Side-chain swaps in a nanobody against glucose-1-phosphate adenylyltransferase

The target is glucose-1-phosphate adenylyltransferase from Mesangiospermae: VQIKEAIISHGCFLRECKIEHSIIGVRSRLNSGSELKNAMMMGADSYETEDEISRLMSEGKVPIGVGENTKISNCIIDMNARIGRDVVISNKEGVQEADRPEEGYYIRSGIVVIQKNATIKDGTVV

The starting nanobody, numbered sequentially like the target, is: EVQLVESGGGLVQPGGSLTLSCAASGSDFPLTLVAWYRQAPGKKRELVAGITTQGRTAYMDSVKGRFTISRDNAKNSVYLQMNSLRAEDTAVYYCAAKFSGDEPPGFYWGQGTLVTVSS

Computed backbone of the complex, before any changes:
Amino acid sequence: VQIKEAIISHGCFLRECKIEHSIIGVRSRLNSGSELKNAMMMGADSYETEDEISRLMSEGKVPIGVGENTKISNCIIDMNARIGRDVVISNKEGVQEADRPEEGYYIRSGIVVIQKNATIKDGTVV
Amino acid sequence: EVQLVESGGGLVQPGGSLTLSCAASGSDFPLTLVAWYRQAPGKKRELVAGITTQGRTAYMDSVKGRFTISRDNAKNSVYLQMNSLRAEDTAVYYCAAKFSGDEPPGFYWGQGTLVTVSS
Repeated sequence: VQIKEAIISHGCFLRECKIEHSIIGVRSRLNSGSELKNAMMMGADSYETEDEISRLMSEGKVPIGVGENTKISNCIIDMNARIGRDVVISNKEGVQEADRPEEGYYIRSGIVVIQKNATIKDGTVV
Repeated sequence: EVQLVESGGGLVQPGGSLTLSCAASGSDFPLTLVAWYRQAPGKKRELVAGITTQGRTAYMDSVKGRFTISRDNAKNSVYLQMNSLRAEDTAVYYCAAKFSGDEPPGFYWGQGTLVTVSS
């Protein structure tokens, strides 16, 4: 785990991830290969057990937290967000304003905000 | 209606100081995790500083040692003391926060307060 200039709140599970200039809220889970940069992650209301995580993944569903190898920059991640594997959230195109509630996010002044309880599917690029 | 309101911006000379404040209105619930962002013209909005409910702080490298974030839980307010200001600090500054117990629900941004550093 590599952490640079970040706040890590209580109860976080961090596995082989990279966190830079970010605030990580309570009970957050960041899986192997994930990277957060200039992000504010609000956290989770409760933990999912390893059995629950395994079951969700076997059903093609996304557990709470940040999936493996996901790269996130300049983002706010609201409570209980379910971010899949191999996701890229960078707003590379520089969109200033957008409302995409069906996709689980909105953009304000170029900042992607992942909505509370939203699911971002594996492989999504924002 | 629940709002975050930034104040304290203005015109200041290089090397000067300003104190920004972020106050919640329309809710009796405490702020939890709070951050200040800034956006210069033509640039992306960027995280400047953050403070947890417990008072732990983090800063971007370019402001570390010059800016101090603090909170006053009795006033449900967060402050950004900006010292040794530089032209590069010119931006609209926003606070962003969530309230305790998700009451009211969601994530809130303020409308912003302009800081201009000019000789």

All structures and binding outcomes here are computed rather than measured, and may be mistaken.

What follows from the binder swaps Arg56→Ile, Ala58→Leu and Lys98→Thr? Arg56 grazes target residues Ile7 to His10, Ala58 rests on Ile7, and Lys98 lies against target Met42 and Met79 while forming a salt bridge with Asp78. The variant is a far poorer predicted binder than the start and cannot be placed reliably. Losing the charge pair may contribute, but the swaps cannot be judged separately.

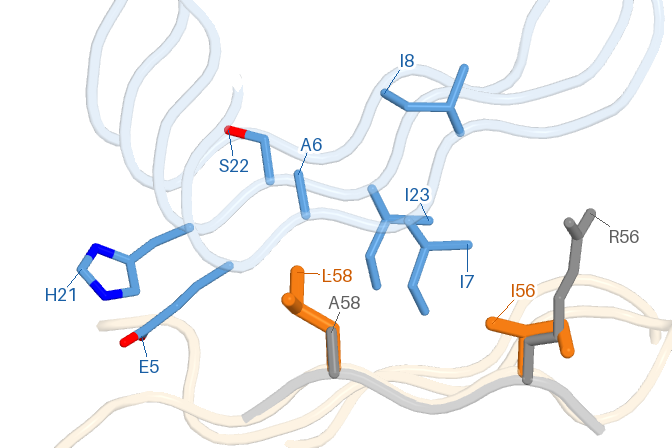
Ala58→Leu and Arg56→Ile are laid onto the earlier pose near target Ile7 and Ile23, with old side chains gray, new ones orange and target residues blue. Dashes in these pictures mark polar contacts in a single prediction; the text follows the consensus of the predictions, so the two can differ.

How does Lys98→Trp fare alone, replacing the lysine beside target Met42, Met79 and Asp78? It is predicted to impair binding. Its contacts are uncertain, but in these surroundings the ring apparently does not repay the lost salt bridge.

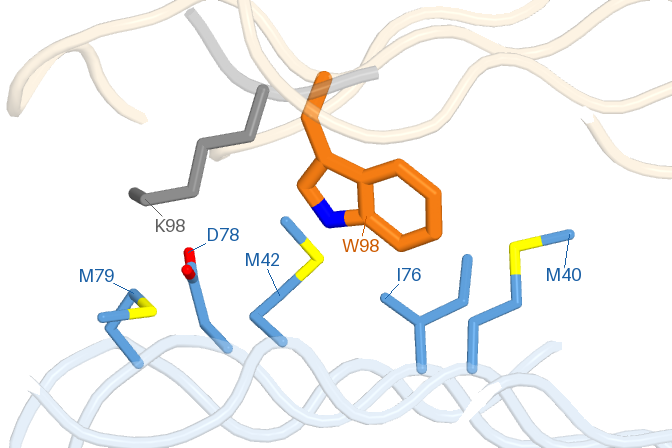
Lys98→Trp is shown among target Met40, Met42, Ile76, Asp78 and Met79.

What does Asp102→Gln do to the binder's CDR3 loop, where the aspartate pairs with target Lys116? This variant underperforms the start in silico. No dependable pose emerges, though a neutral amide would plausibly attract the lysine less than a carboxylate does.

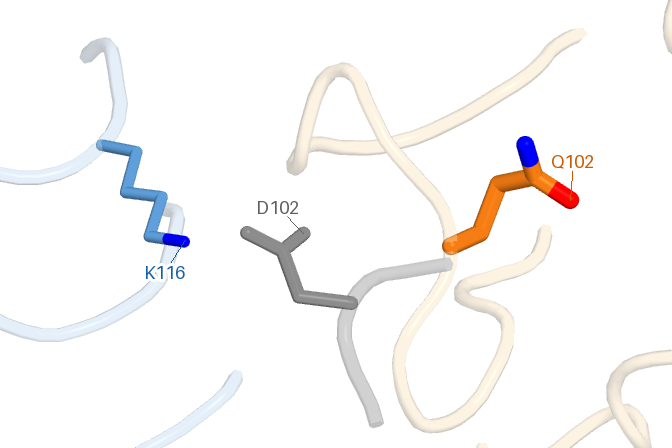
Asp102→Gln is laid onto the earlier pose beside target Lys116.

And if Asp102→Phe comes with Thr57→Tyr and Tyr59→Trp? Besides Asp102's bridge to target Lys116, the old residues offer only glancing contacts, Thr57 with target Ile7 and Tyr59 with Glu5. The result is expected to be a weaker binder, and its placement is unresolved. Removing the negative charge is again a possible cause.

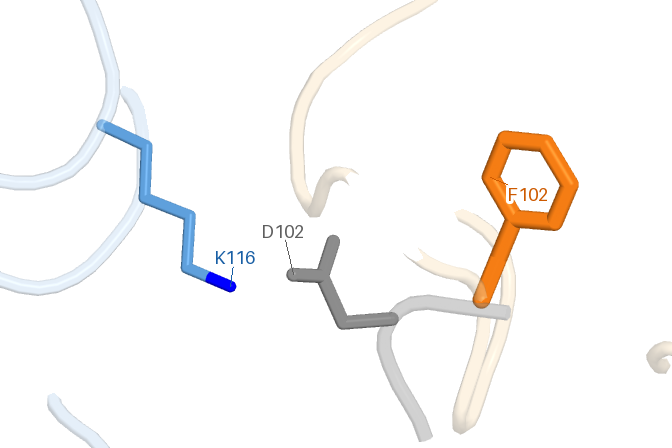
Asp102→Phe is superimposed on the earlier pose next to target Lys116.

What comes of Ala58→Ile, which enlarges a CDR2 methyl group resting on target Ile7? The modelled interface improves greatly, and this variant becomes the running best. Ile58 reaches target Ala6, Ile7, Ser22 and Ile23, probably filling hydrophobic space that alanine leaves empty. Elsewhere, binder Tyr37 meets target Met40, binder Arg56 settles against Ile7, and binder Asp61 gains a salt bridge to Lys4.

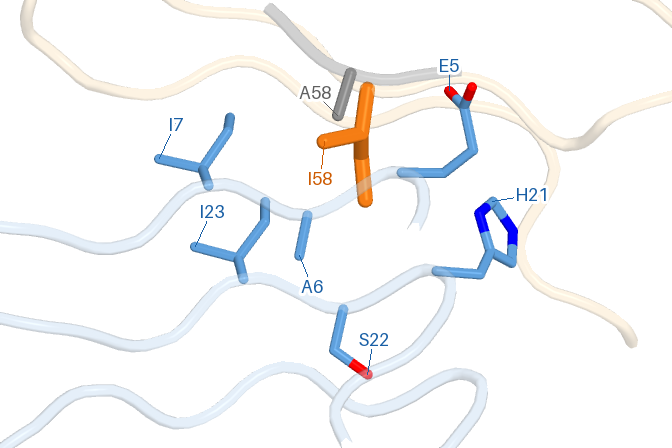
Ala58→Ile is shown with target Ala6, Ile7, Ser22 and Ile23.

How does this design respond to Leu33→Ile, Ile58→Val and Lys98→Glu? Leu33 touches target Met40 and Met42, Ile58 covers the patch around Ile7, and Lys98 contacts Met42 and Asp78. Predicted binding is much impaired, with no trustworthy pose. Valine may underfill the patch, and glutamate may repel Asp78.

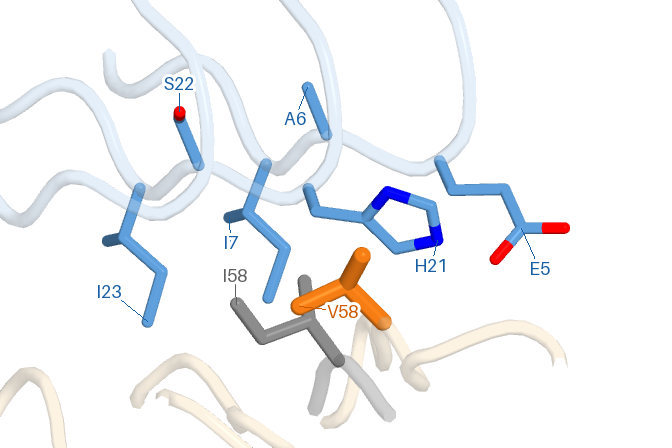
Ile58→Val appears beside target Ile7, Ser22 and Ile23.

What about Arg56→Gly, Gly106→Ala and Phe107→Tyr? Arg56 now leans on target Ile7 and hydrogen-bonds to the Ile8 backbone, Gly106 brushes target Asp78, and Phe107 sits against Met42, Ile76 and Asp78. The combination badly underperforms the running best in silico. Its geometry is uncertain, but glycine cannot supply arginine's side-chain contacts, and the added CDR3 atoms may crowd the surface.

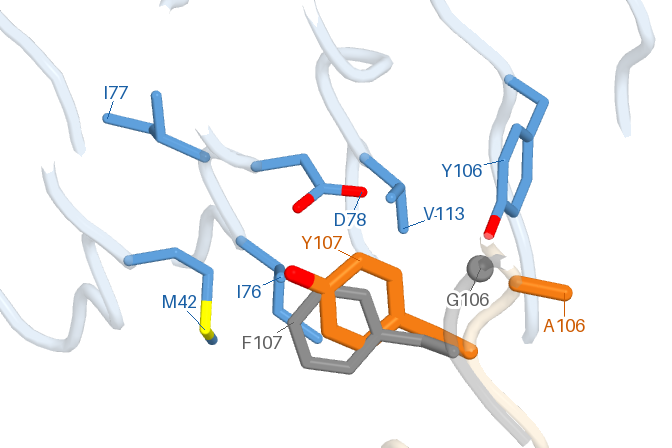
Phe107→Tyr and Gly106→Ala are drawn near target Met42, Ile76 and Asp78.

Where do Leu33→Met, Ile58→Arg and Asp102→Glu lead? Leu33 contacts target Met40 and Met42, Ile58 lies by Ile7 and Ile23, and Asp102 bridges to target Lys116 while close to the like-charged Asp78. They give a much poorer predicted binder with no clear pose. Putting charged arginine into a largely nonpolar patch is a reasonable suspect.

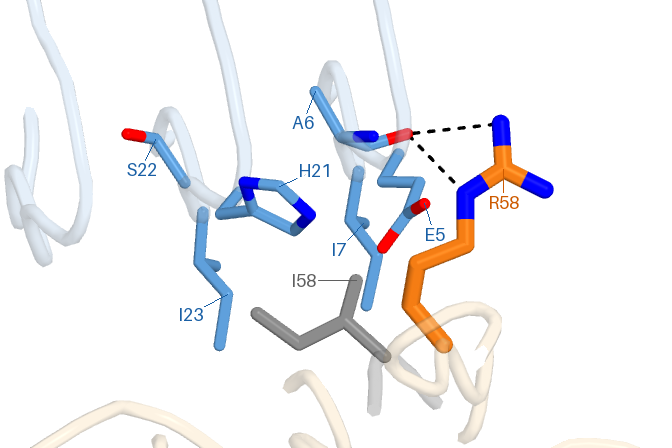
Ile58→Arg is shown near target Glu5, Ile7 and Ile23.

What is the effect of Asp28→Ser, Arg56→Ile and Lys98→Asp? Asp28 has no lasting target contact, whereas Arg56 engages target Ile7 and Ile8, and Lys98 engages Met42 and Asp78. A far weaker binder is expected. The new contacts cannot be read, though an acid facing target Asp78 could turn attraction into repulsion.

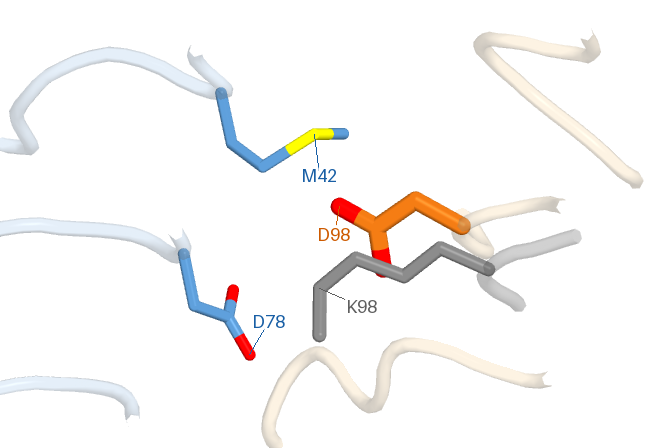
Lys98→Asp appears with target Met42 and Asp78.

How do Leu33→Pro, Arg56→Ile and Lys98→Thr work together? The old residues meet the target at Met40 and Met42, at Ile7 and Ile8, and at Met42 and Asp78, respectively. The trio is predicted to impair binding severely and leaves the pose undetermined. Proline may distort CDR1, while the other swaps remove a hydrogen-bond donor at 56 and a charge at 98.

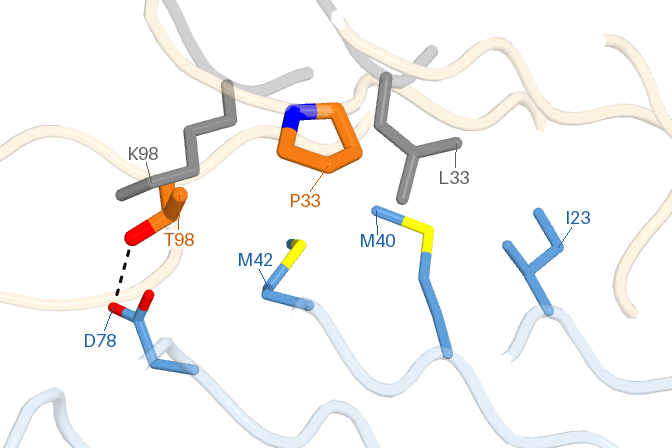
Lys98→Thr and Leu33→Pro are shown with target Ile23, Met40, Met42 and Asp78.

What does Arg56→Ile do by itself, at the contact with target Ile7 and the Ile8 backbone? It suffices to make a far poorer predicted binder, without a reliable pose. Isoleucine's branched, nonpolar side chain cannot donate the hydrogen bond, which may matter here and in the earlier combinations containing this swap.

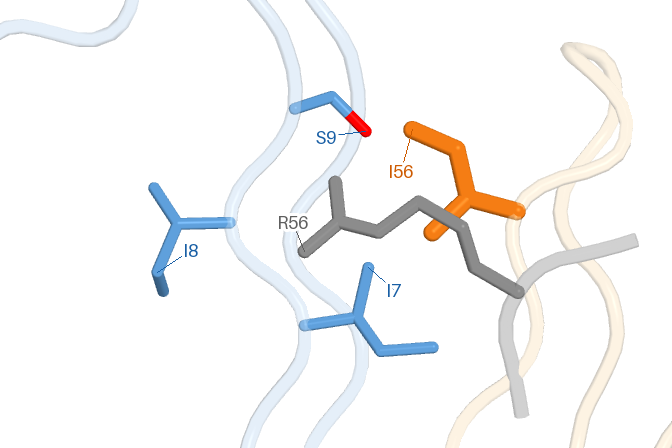
Arg56→Ile is drawn beside target Ile7, Ile8 and Ser9.

What happens when Ala35→Tyr and Tyr59→Gln accompany Arg56→Ile? Ala35 touches target Met40, Tyr59 skims Glu5 and His21, and Arg56 holds Ile7 and Ile8. This variant also underperforms heavily in silico and has no settled placement. Tyrosine might be too bulky at 35, but Arg56→Ile could account for the result alone.

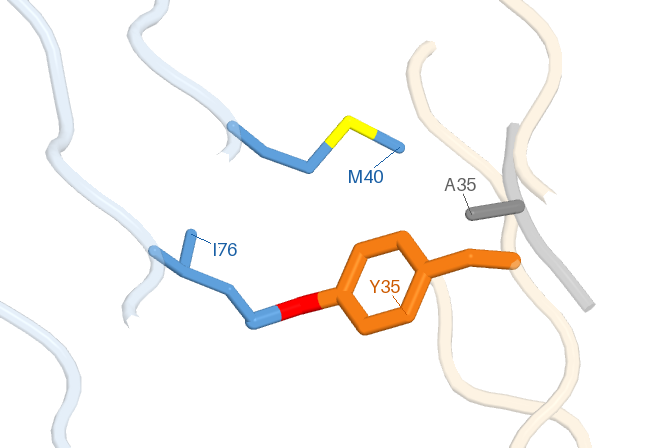
Ala35→Tyr is shown next to target Met40 and Ile76.

How does Pro104→Glu play out, given that this CDR3 proline makes no steady contact with the target? The modelled interface deteriorates sharply. Glu104 only grazes target Asp78, binder Glu103 gains a salt bridge to Lys116, the backbone of binder Gly106 hydrogen-bonds to Asp78, and binder Asp102 no longer sits near that acid. These mostly favorable contacts do not explain the outcome; perhaps proline's rigidity helps shape the loop.

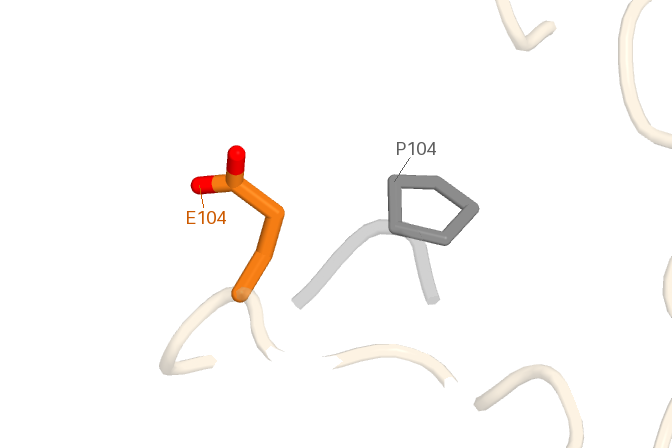
Pro104→Glu is shown with the old binder laid onto the new pose and no target residue near enough to draw.

What results from Leu33→Val, Lys98→Trp and Pro105→Thr? Leu33 lies on target Met40 and Met42, Lys98 touches Met42 and pairs with Asp78, and Pro105 has no stable partner. The variant is a better predicted binder and becomes the running best, carrying all three swaps alongside Ile58. Trp98 spreads over target Met40, Met42 and Ile76 and hydrogen-bonds to Asp78, Val33 keeps only Met42, and Thr105 brushes Asp78 and Lys116. Binder Met60 gains target Asn38, while binder Tyr37 loses Met40 and Phe107 loses Met42. Since tryptophan alone underperforms in the starting design, context evidently matters. The smaller valine may make room for the ring, although Ile58 or Thr105 could also be responsible.

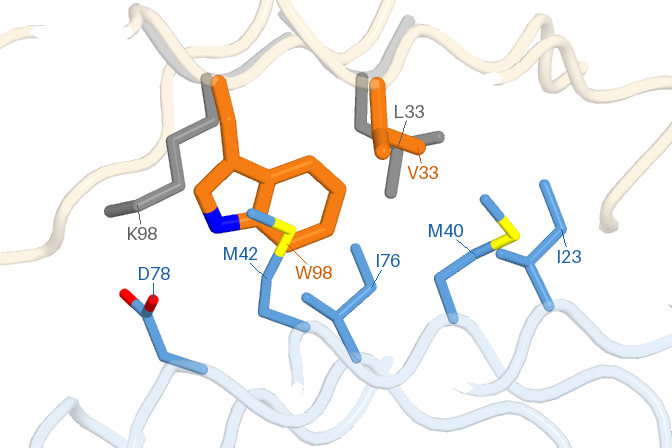
Lys98→Trp and Leu33→Val appear among target Met40, Met42, Ile76 and Asp78.

What of Gly106→Lys, which adds a positive charge where glycine lightly touches target Asp78? It is expected to give a much weaker binder. Lys106 finds no steady partner, and the binder loses backbone hydrogen bonds from Arg45 to target Ser109 and from Tyr59 to Glu5, plus Met60's contact with His21. Such scattered losses suggest a shifted pose, possibly because the loop needs glycine's flexibility.

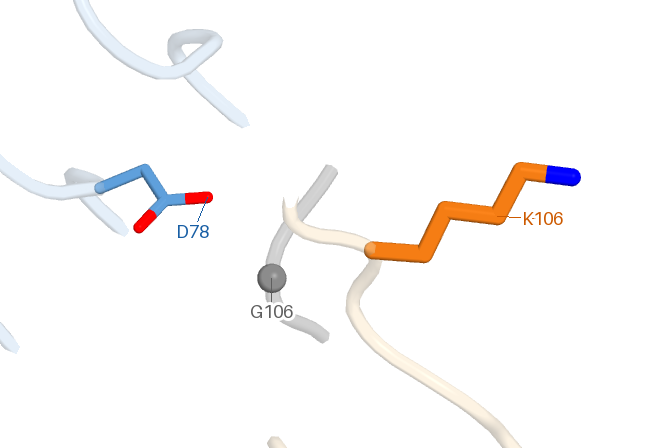
Gly106→Lys is drawn with target Asp78.

How does the design take Val33→Pro, Trp98→Thr and Phe107→Asn? Val33 contacts target Met42, Trp98 spans Met40, Met42, Ile76 and Asp78, and Phe107 rests on Ile76. Predicted binding is greatly impaired, and no pose is convincing. Replacing both aromatic rings with small polar groups probably uncovers much of this hydrophobic surface.

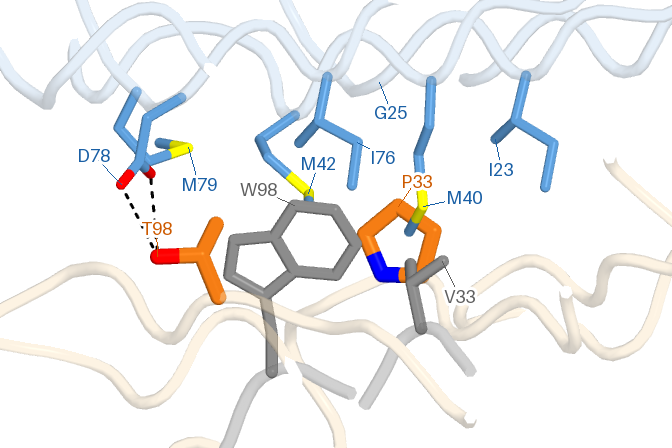
Trp98→Thr and Val33→Pro are shown near target Met40, Met42, Ile76 and Asp78.

What do Ala35→Leu, Arg56→Asn and Ile58→Leu bring? Ala35 touches target Met40, Arg56 touches Ile7, and Ile58 meets Glu5, Ala6, Ile7, Ser22 and Ile23. The modelled interface deteriorates. Leu35 and Asn56 keep their predecessors' partners, but Leu58 trades target Ala6, Ile7 and Ile23 for His21 and Met40. Binder Leu47 loses target Asn38, while Tyr59's hydrogen bond and Lys64's packing with target Glu5 disappear. Branching at 58 may matter as well as size, though that swap is not isolated.

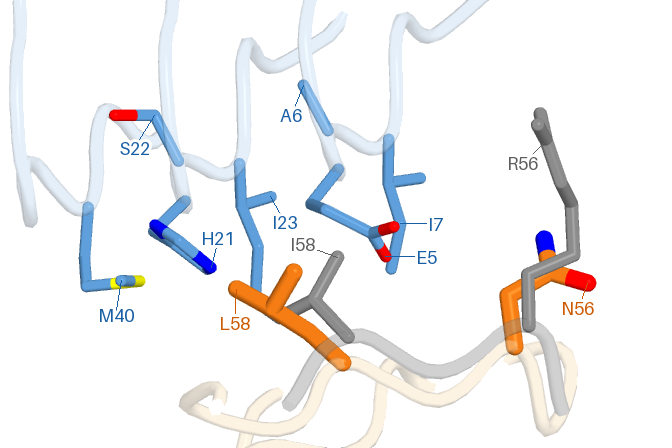
Ile58→Leu and Arg56→Asn appear with target Glu5, Ile7, His21, Ile23 and Met40.

The best design overall carries Leu33→Val, Ala58→Ile, Lys98→Trp and Pro105→Thr. It is a far better predicted binder than the start, with an interface modelled at moderate confidence.

Its sequence is: EVQLVESGGGLVQPGGSLTLSCAASGSDFPLTVVAWYRQAPGKKRELVAGITTQGRTIYMDSVKGRFTISRDNAKNSVYLQMNSLRAEDTAVYYCAAWFSGDEPTGFYWGQGTLVTVSS

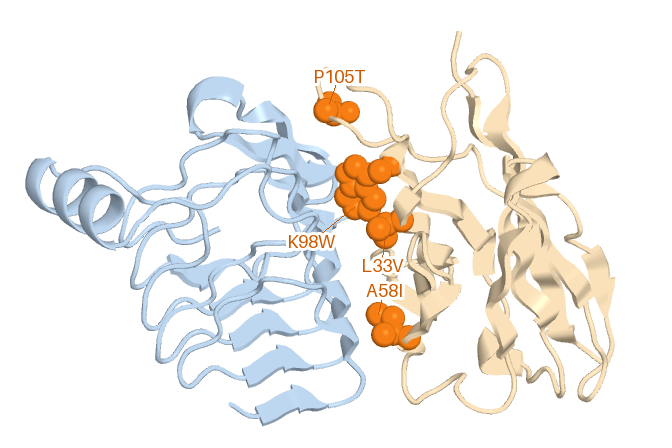
The final complex shows the target in pale blue and the binder in pale orange, with changed side chains as orange spheres.

The predictions favor a binder that covers two hydrophobic patches on this target. At target Ile7 and Ile23, isoleucine at binder position 58 gives the clearest gain, with Arg56 retained beside it. At target Met40, Met42 and Ile76, they favor Trp98 in the company of Val33 and Thr105, keeping a polar link to target Asp78, with small Ala35 and aromatic Phe107 nearby. The modelled framework contributes too: Tyr37 and Trp109 cover target Ile76 and Ile111, Arg45 bonds to target Ser109, and Asp61 and Lys64 pair with target Lys4 and Glu5.

The predictions disfavor isoleucine at binder position 56, neutralizing Asp102, and placing glutamate at Pro104 or lysine at Gly106, even though those last two residues hardly meet the target. Acids or threonine at 98, proline at 33, and valine, leucine or arginine at 58 also look unpromising, though that evidence comes only from combined swaps.